The target is a xylose isomerase-like TIM barrel domain-containing protein from a Nitrospirota bacterium.

Target sequence: MVSPHVHVPYIKIGEYFSFIKENRINLEIYLSSNSLDSLRDNDIKELKKRLDYKPSLSLHAPFMDLSPGAVDNKIRNVTMERFSQVFEIAEILNPKVIVFHSGYEKWKYAKRVDIWLEESLEFKVDDGKTWF

Starting minibinder: MMTKEEAEAVLKVARILAKNGIPATIRADDYEIEVDPDDNGGAVLIIRDEDGNEETIRLIPDN

Backbone model:
């Protein structure tokens, strides 16, 4: 069964919270690098508590200036640190899907993301589960 | 091409966004749907599949 998710940046959830909750909106939560840097210890757990209508969730990883397939190993390492932050958040939110981009390409969470990441990181990203 | 079930679920969410004047992107399976509300409770929808094909639909208001 199809469950459409609305893409909402993490920092905008508060602004749209009444709309999101009243309409029981399913969310694809975008985690920009800046939002990841601004997170405090319990912010994600508090968000989970506020989403008490139990929406279907997905996450969208940061992508600006990041590339897991980059030739430059320092860019790959920074990219993987950002993805690790998203995986930590996924442990709390239990999303069904994590979406990744590399700027000009889109990846679905599924098997394609696993193959692409395997070149760089030997991660497996399936059903929103995290490997650390 | 979207199935009937996919299209109905997406349109339900798109109508809610349009009625509230909220531009957003909806993700459903392999489809990405941009919702661009107008000032009258309707919207323009741009539907993209994973191959980059686009289809544009006008969502007419309910009033």
């Amino acid at each position: 069964m199809v469950s459409p998710h609305v893409h909402v940046p993490y920092i905008k959830i508060g602004e749209y919270f009444s709309f999101i909750k009243e309409n029981r909106i399913n969310l694809e939560i975008y985690l920009s690098s800046n939002s990841l840097d601004s997170l405090r210890d319990n912010d994600i757990k508090e968000l989970k508590k506020r989403l008490d209508y139990k929406p279907s969730l997905s996450l969208h990883a940061p992508f600006m200036d990041l590339s897991p397939g980059a030739v430059d190993n320092k860019i790959r390492n920074v990219t993987m640190e950002r993805f690790s932050q998203v995986f930590e958040i996924a442990e709390i939110l239990n999303p069904k899907v994590i979406v990744f981009h590399s700027g000009y390409e889109k990846w679905k969470y599924a098997k394609r993301v696993d193959i692409w990441l395997e070149e760089s990181l030997e991660f497996k990203v399936d059903d929103g589960k995290t490997w650390f | 091409m979207m199935t009937k079930e996919e299209a109905e679920a997406v349109l339900k969410v798109a109508r809610i966004l349009a009625k509230n004047g909220i531009p957003a992107t909806i993700r459903a399976d392999d489809y990405e749907i941009e919702v661009d509300p107008d000032d009258n409770g309707g919207a323009v929808l741009i539907i993209r599949d994973e191959d980059g094909n686009e289809e544009t639909i006008r969502l007419i208001p309910d009033n």

All the structures and effects we discuss are predictions, not measurements, and real binding may differ.

If we make E5→L and A24→G in the binder, binding is likely to be poorer than with the starting design, our first reference. E5, in the first helix, grazes target M1 and V2, while A24, in the first strand, grazes target V6 and H7. Neither replacement keeps a steady contact. Glycine may also loosen the strand, but this trial cannot separate the two changes.

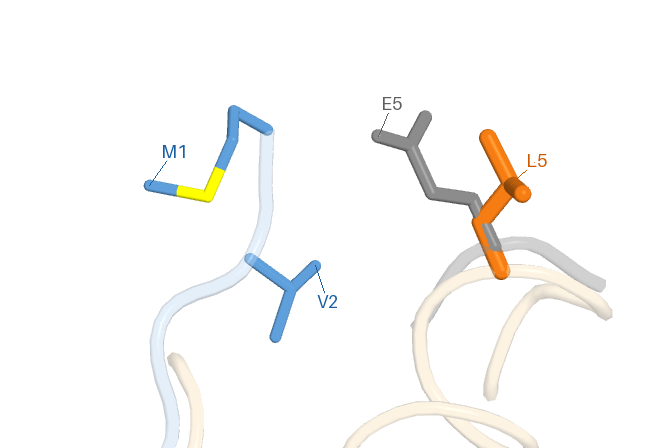
E5→L beside target M1 and V2, with the old side chain in gray, the new one in orange and target residues in blue. Dashes in these pictures mark polar contacts in a single prediction; some don't hold up in repeat predictions, and the text doesn't count them.

In the variant with E5→M, V13→I and E32→D, predicted recognition of the target is far poorer than in the reference. Binder V13 rests on target P4, and E32, in the second strand, forms a salt bridge with target K106. Isoleucine adds bulk and aspartate shortens the reach, but no reliable complex emerges to show whether either matters.

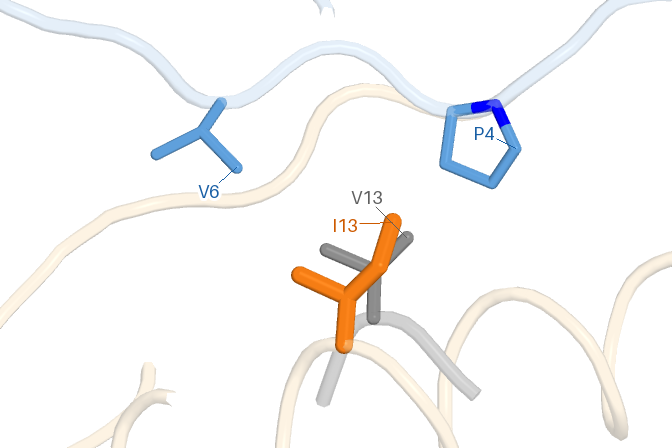
V13→I with target P4 and V6.

A9→L with I26→Y is predicted to weaken binding greatly. In the reference, binder A9 from the helix and I26 from the strand both lie against target P4. The variant has no dependable placement on the target. Perhaps the space around that proline cannot take two larger side chains.

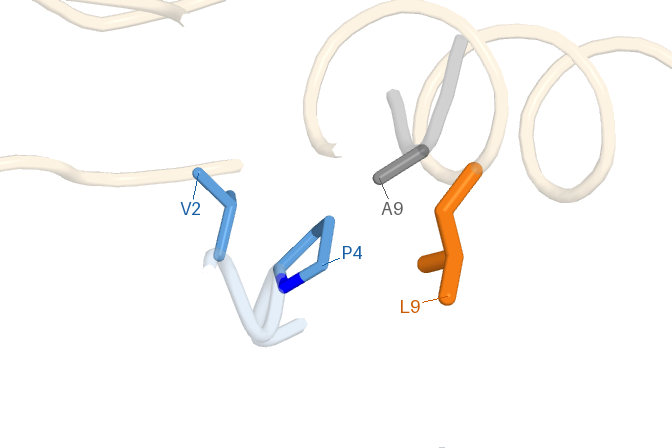
A9→L near target V2 and P4, with the variant laid onto the earlier design's pose.

Probably, V13→M, I22→Y and D29→W leave the binder holding the target far less tightly. Before the changes, binder V13 touches target P4, loop residue I22 sits against target Y16 and F19, and D29 makes a backbone hydrogen bond to target K108. All three grow, so crowding is plausible, though the resulting pose is too uncertain to tell.

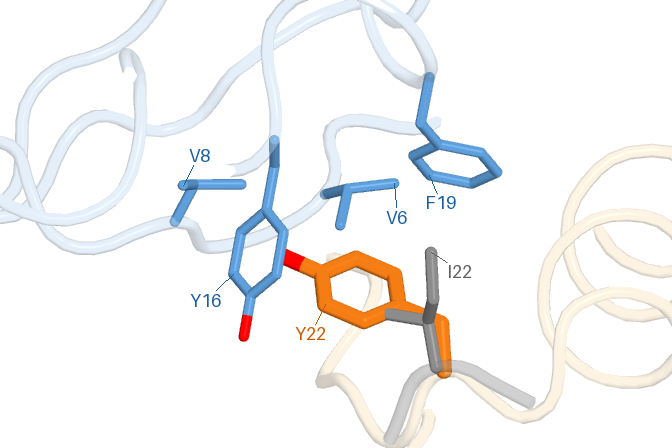
I22→Y among target V6, V8, Y16 and F19.

Think of D29→G with T56→I as a predicted upgrade to binding. The contacts don't explain it. Binder position 29 now has only a marginal hold on target K108, V10 loses its packing on target P4, and position 56, in the fourth strand, has no steady contact before or after. Glycine may ease the loop, or isoleucine may suit the strand. We carry both forward in a new reference.

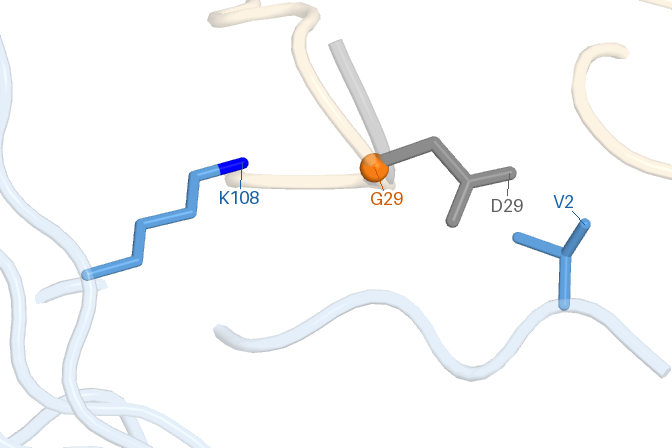
D29→G with target V2 and K108.

A9→Q, A24→I and D30→F on the binder send predicted binding far down against the reference. Two small alanines, one against target P4 and one skimming target V6 and H7, become bulkier. Phenylalanine also removes the charge that pairs loop residue D30 with target K108. With no trustworthy pose, we cannot single out a cause.

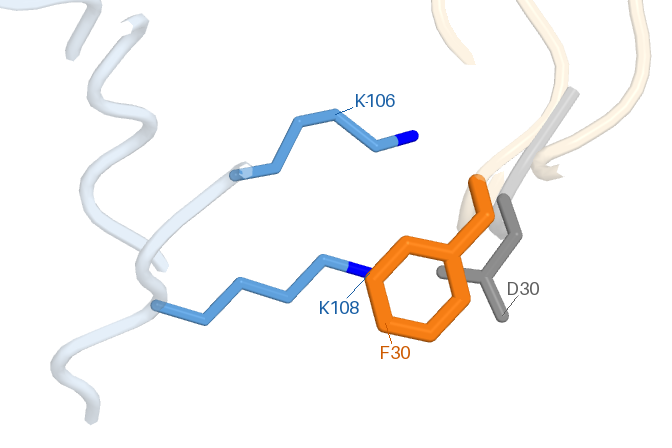
D30→F near target K106 and K108, with the variant laid onto the earlier design's pose.

If N20→A, A28→L and D62→E are made, binding is likely to be better. In the binder's first strand, A28 reaches only target P4, whereas leucine covers V2, S3 and P4. Binder E5 and A9 now settle on target V2, and V10 returns to P4. Position 20 keeps touching target F19, and position 62 has no steady contact. The wider hydrophobic cover from leucine is a plausible reason, though it isn't tested alone. This variant becomes the reference.

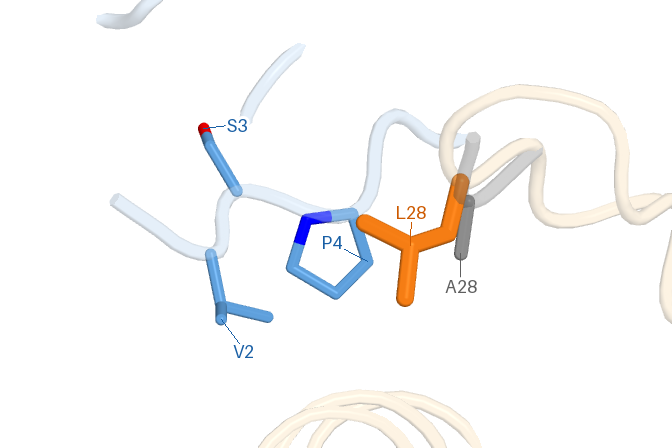
A28→L with target V2, S3 and P4.

In the L11→I, R15→N variant, predicted recognition is about equal to that of the reference, which we keep. Neither helix position steadily touches the target, before or after. Elsewhere, binder V10 leaves target P4, and the loop at G29 and D30 lets go of target K108, which suggests these contacts count for little.

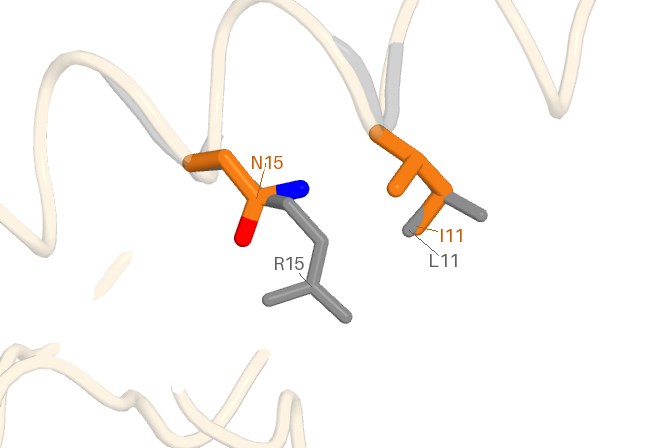
L11→I and R15→N, with the old binder laid onto the new pose and no target residue close enough to draw.

I16→W, L17→W and T25→Y are predicted to weaken binding severely. In the binder's helix, I16 lies on target F19 and N23, and L17 on target V6 and F19. Strand residue T25 hydrogen-bonds to target H7, backbone to backbone. The variant finds no convincing pose, possibly because neighboring tryptophans overfill a surface that aliphatic side chains already cover.

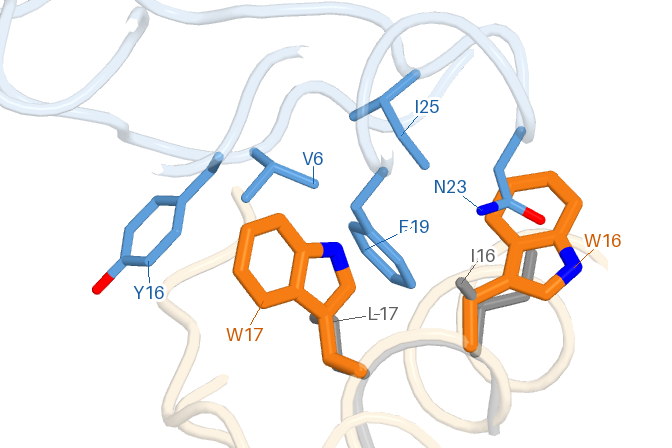
L17→W and I16→W among target V6, Y16, F19, N23 and I25.

Probably, L11→I, R15→N and D30→E leave the binder holding the target about as tightly, so the reference stands. The helix pair again makes no steady contact. Glutamate at binder position 30 keeps the charge but loses the salt bridge to target K108, and G29's hydrogen bond there goes too. Again, K108 looks dispensable.

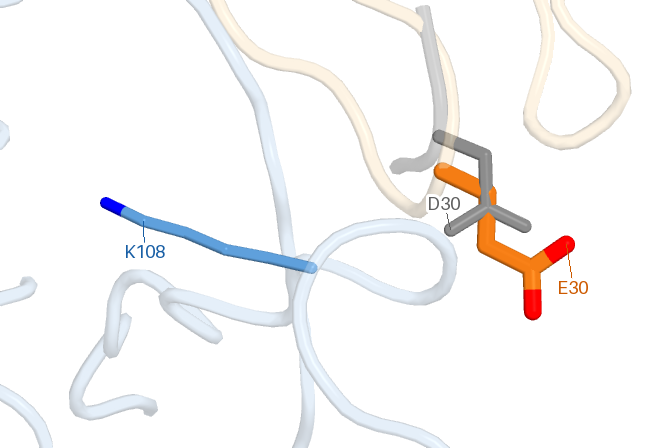
D30→E beside target K108.

Think of I26→F, R27→K and L28→A as a large predicted downgrade. All three lie in the binder's first strand, and the pose shifts. Phenylalanine reaches target V6 as well as P4, but binder L17 loses V6 and V10 loses P4. Lysine keeps the backbone bond to target H5 and the salt bridge to target E28, while giving up target V99. Alanine retreats from target V2 and S3. The ring may displace the helix while the alanine gives back useful cover.

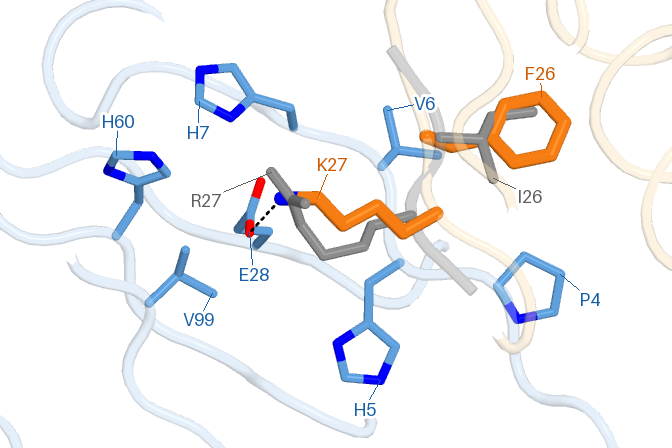
R27→K and I26→F with target P4, H5, V6, H7, E28 and V99.

With E5→L, L17→Q and I22→V on the binder, expected binding is far down. Leucine only brushes target V2, where E5 packs. Glutamine keeps target F19 but loses V6, and valine loses F19 and hardly reaches target Y16. The binder shifts and releases target K108. A polar residue at 17 and a shorter one at 22 plausibly thin out the hydrophobic patch.

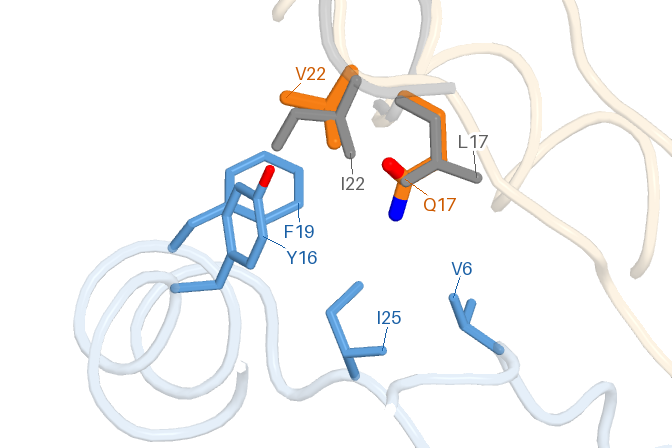
L17→Q and I22→V with target V6, Y16, F19 and I25.

If we make V10→F, I22→W and R27→K, binding is likely to be far poorer. Tryptophan extends the binder's loop contact from target Y16 and F19 to V8 and I20, but the pose moves. F10 only skims target P4, K27 loses target V99, and binder E5 and L17 come off target V2 and V6. The large rings may gain local contact at the expense of the overall fit.

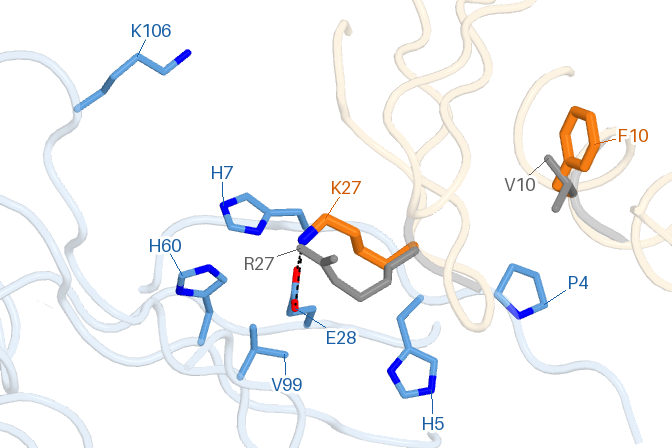
R27→K and V10→F with target P4, H5, H7, E28 and V99.

In the variant with M1→S, E50→A and I60→P, predicted recognition improves over the reference. None of these binder loop positions has a steady target contact on either side of the change, and the G29 and D30 links to target K108 disappear. The interface offers no explanation, so an effect on the binder's own fold is only a guess. All three go into the new reference.

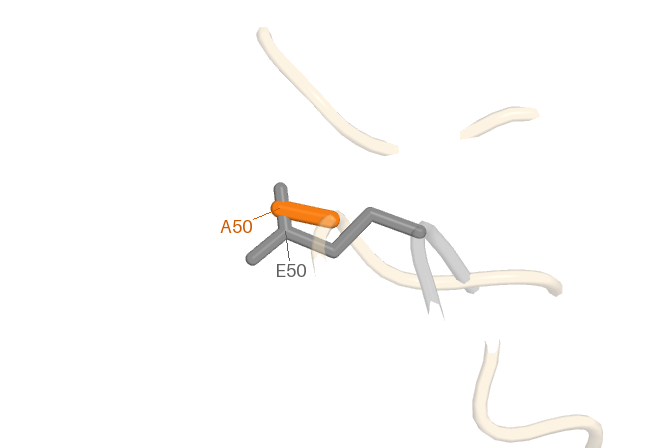
E50→A, with no target residue close enough to draw.

E6→R with A9→R is predicted to weaken binding. Binder E6 packs against target V2, and arginine there loses that contact. R9 stays on target P4 but trades packing on V2 for a hydrogen bond to its backbone. Binder E5 and V10 also come away from V2 and P4. It seems the new bond does not repay the lost packing.

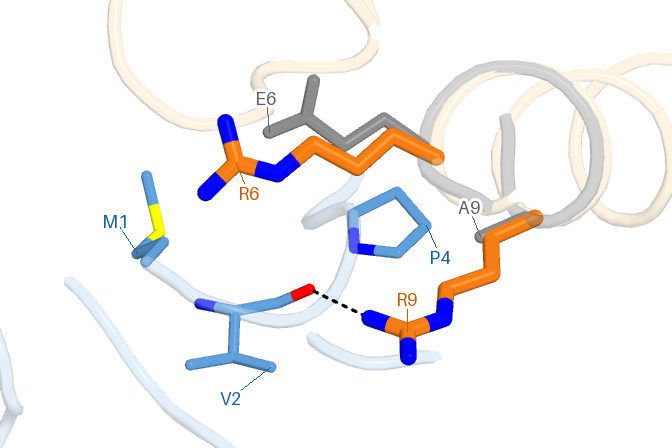
A9→R and E6→R near target M1, V2 and P4.

Probably, R27→E, E34→Y and D36→Y leave the binder gripping less tightly. Binder position 27 keeps its backbone bond to target H5, but loses target V99, and its salt bridge with target E28 becomes a meeting of like charges. In the second strand, Y36 gains target W131, while Y34 barely keeps the contact E34 has with it. The pose shifts, and charge repulsion is the likeliest reading.

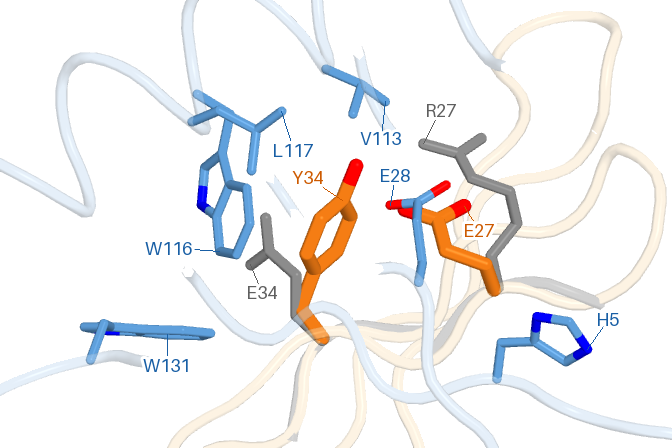
R27→E and E34→Y with target H5, E28, W116 and W131, with the old binder laid onto the new pose.

Think of V13→E, T25→Y and E32→A as a downgrade to predicted binding. Binder Y25 keeps the backbone bond to target H7 and adds packing on H7, W131 and F132. Position 32 has no steady contact either way. E13 still touches target P4, but binder V10 no longer does. Placing a charge against that nonpolar proline may outweigh whatever the tyrosine adds.

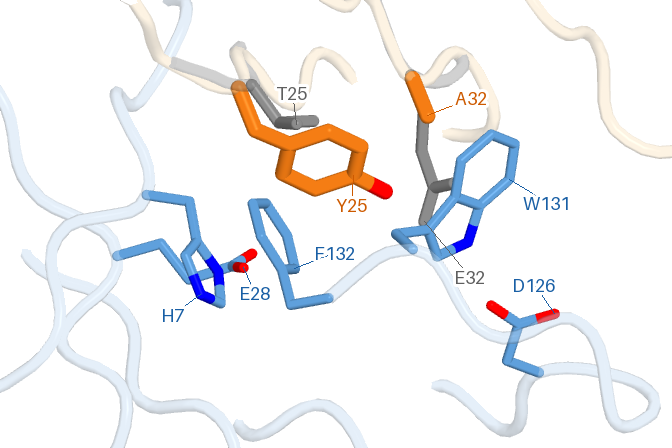
T25→Y and E32→A with target H7, E28, D126, W131 and F132.

R27→K and A50→E on the binder leave predicted binding about flat, and we keep the reference. Lysine loses target V99 but preserves the backbone bond to target H5 and the salt bridge to target E28. Position 50 makes no steady contact. This suggests that positive charge is what matters at 27, and that lysine's companions were the greater problem in the earlier trials.

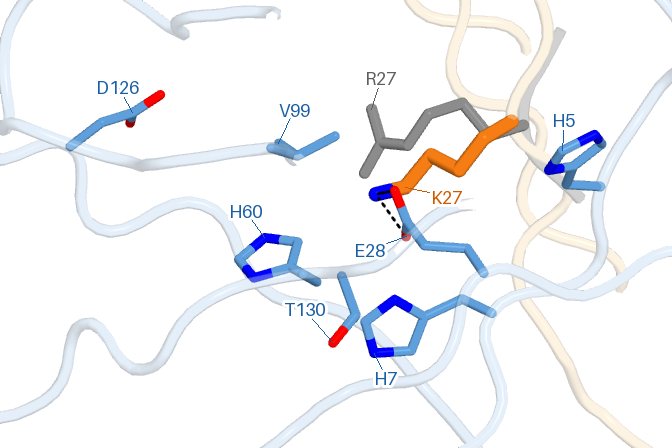
R27→K with target H5, H7, E28, H60 and V99.

The best design overall, then, carries M1→S, N20→A, A28→L, D29→G, E50→A, T56→I, I60→P and D62→E. It is predicted to bind far better than the starting design, with a confidently modelled interface.

Final sequence: SMTKEEAEAVLKVARILAKAGIPATIRLGDYEIEVDPDDNGGAVLIIRDADGNEEIIRLPPEN

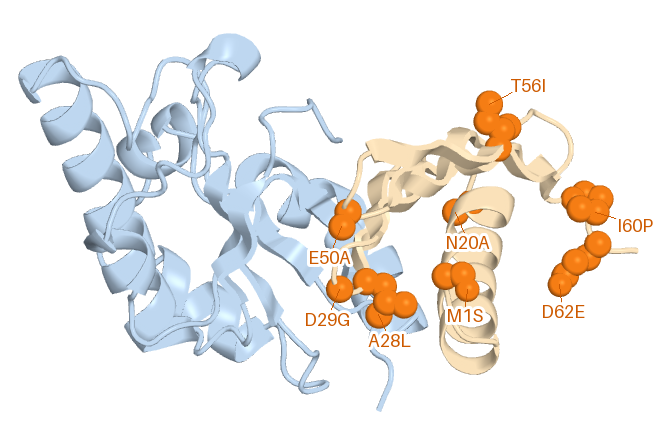
The whole final complex, with the target in pale blue, the binder in pale orange and side chains that differ from the start as orange spheres.

So what does this target want? Most changes come in groups, so the lessons for single positions are inferences. The predictions favor a binder strand that pairs with the target's, through backbone bonds from binder 25 and 27 to target H7 and H5. They favor arginine or lysine at 27, facing target E28.

Around target V2 and P4, they favor compact nonpolar side chains: binder A9, V10, V13 and I26, with the longer leucine at 28 and with E5 and E6 lying along V2. Over target V6, Y16 and F19, they favor the aliphatic set of binder I16, L17, A20 and I22. Binder A24 and E34 complete the edge at target F132 and W131, while the links to target K106 and K108 appear optional.

The predictions argue against aromatic rings at binder 10, 16, 17, 22 and 26, larger residues at 9, a negative charge at 13 or 27, and making 17 polar while shortening 22. An added contact seems to help only when the helix and strand keep their places on the target.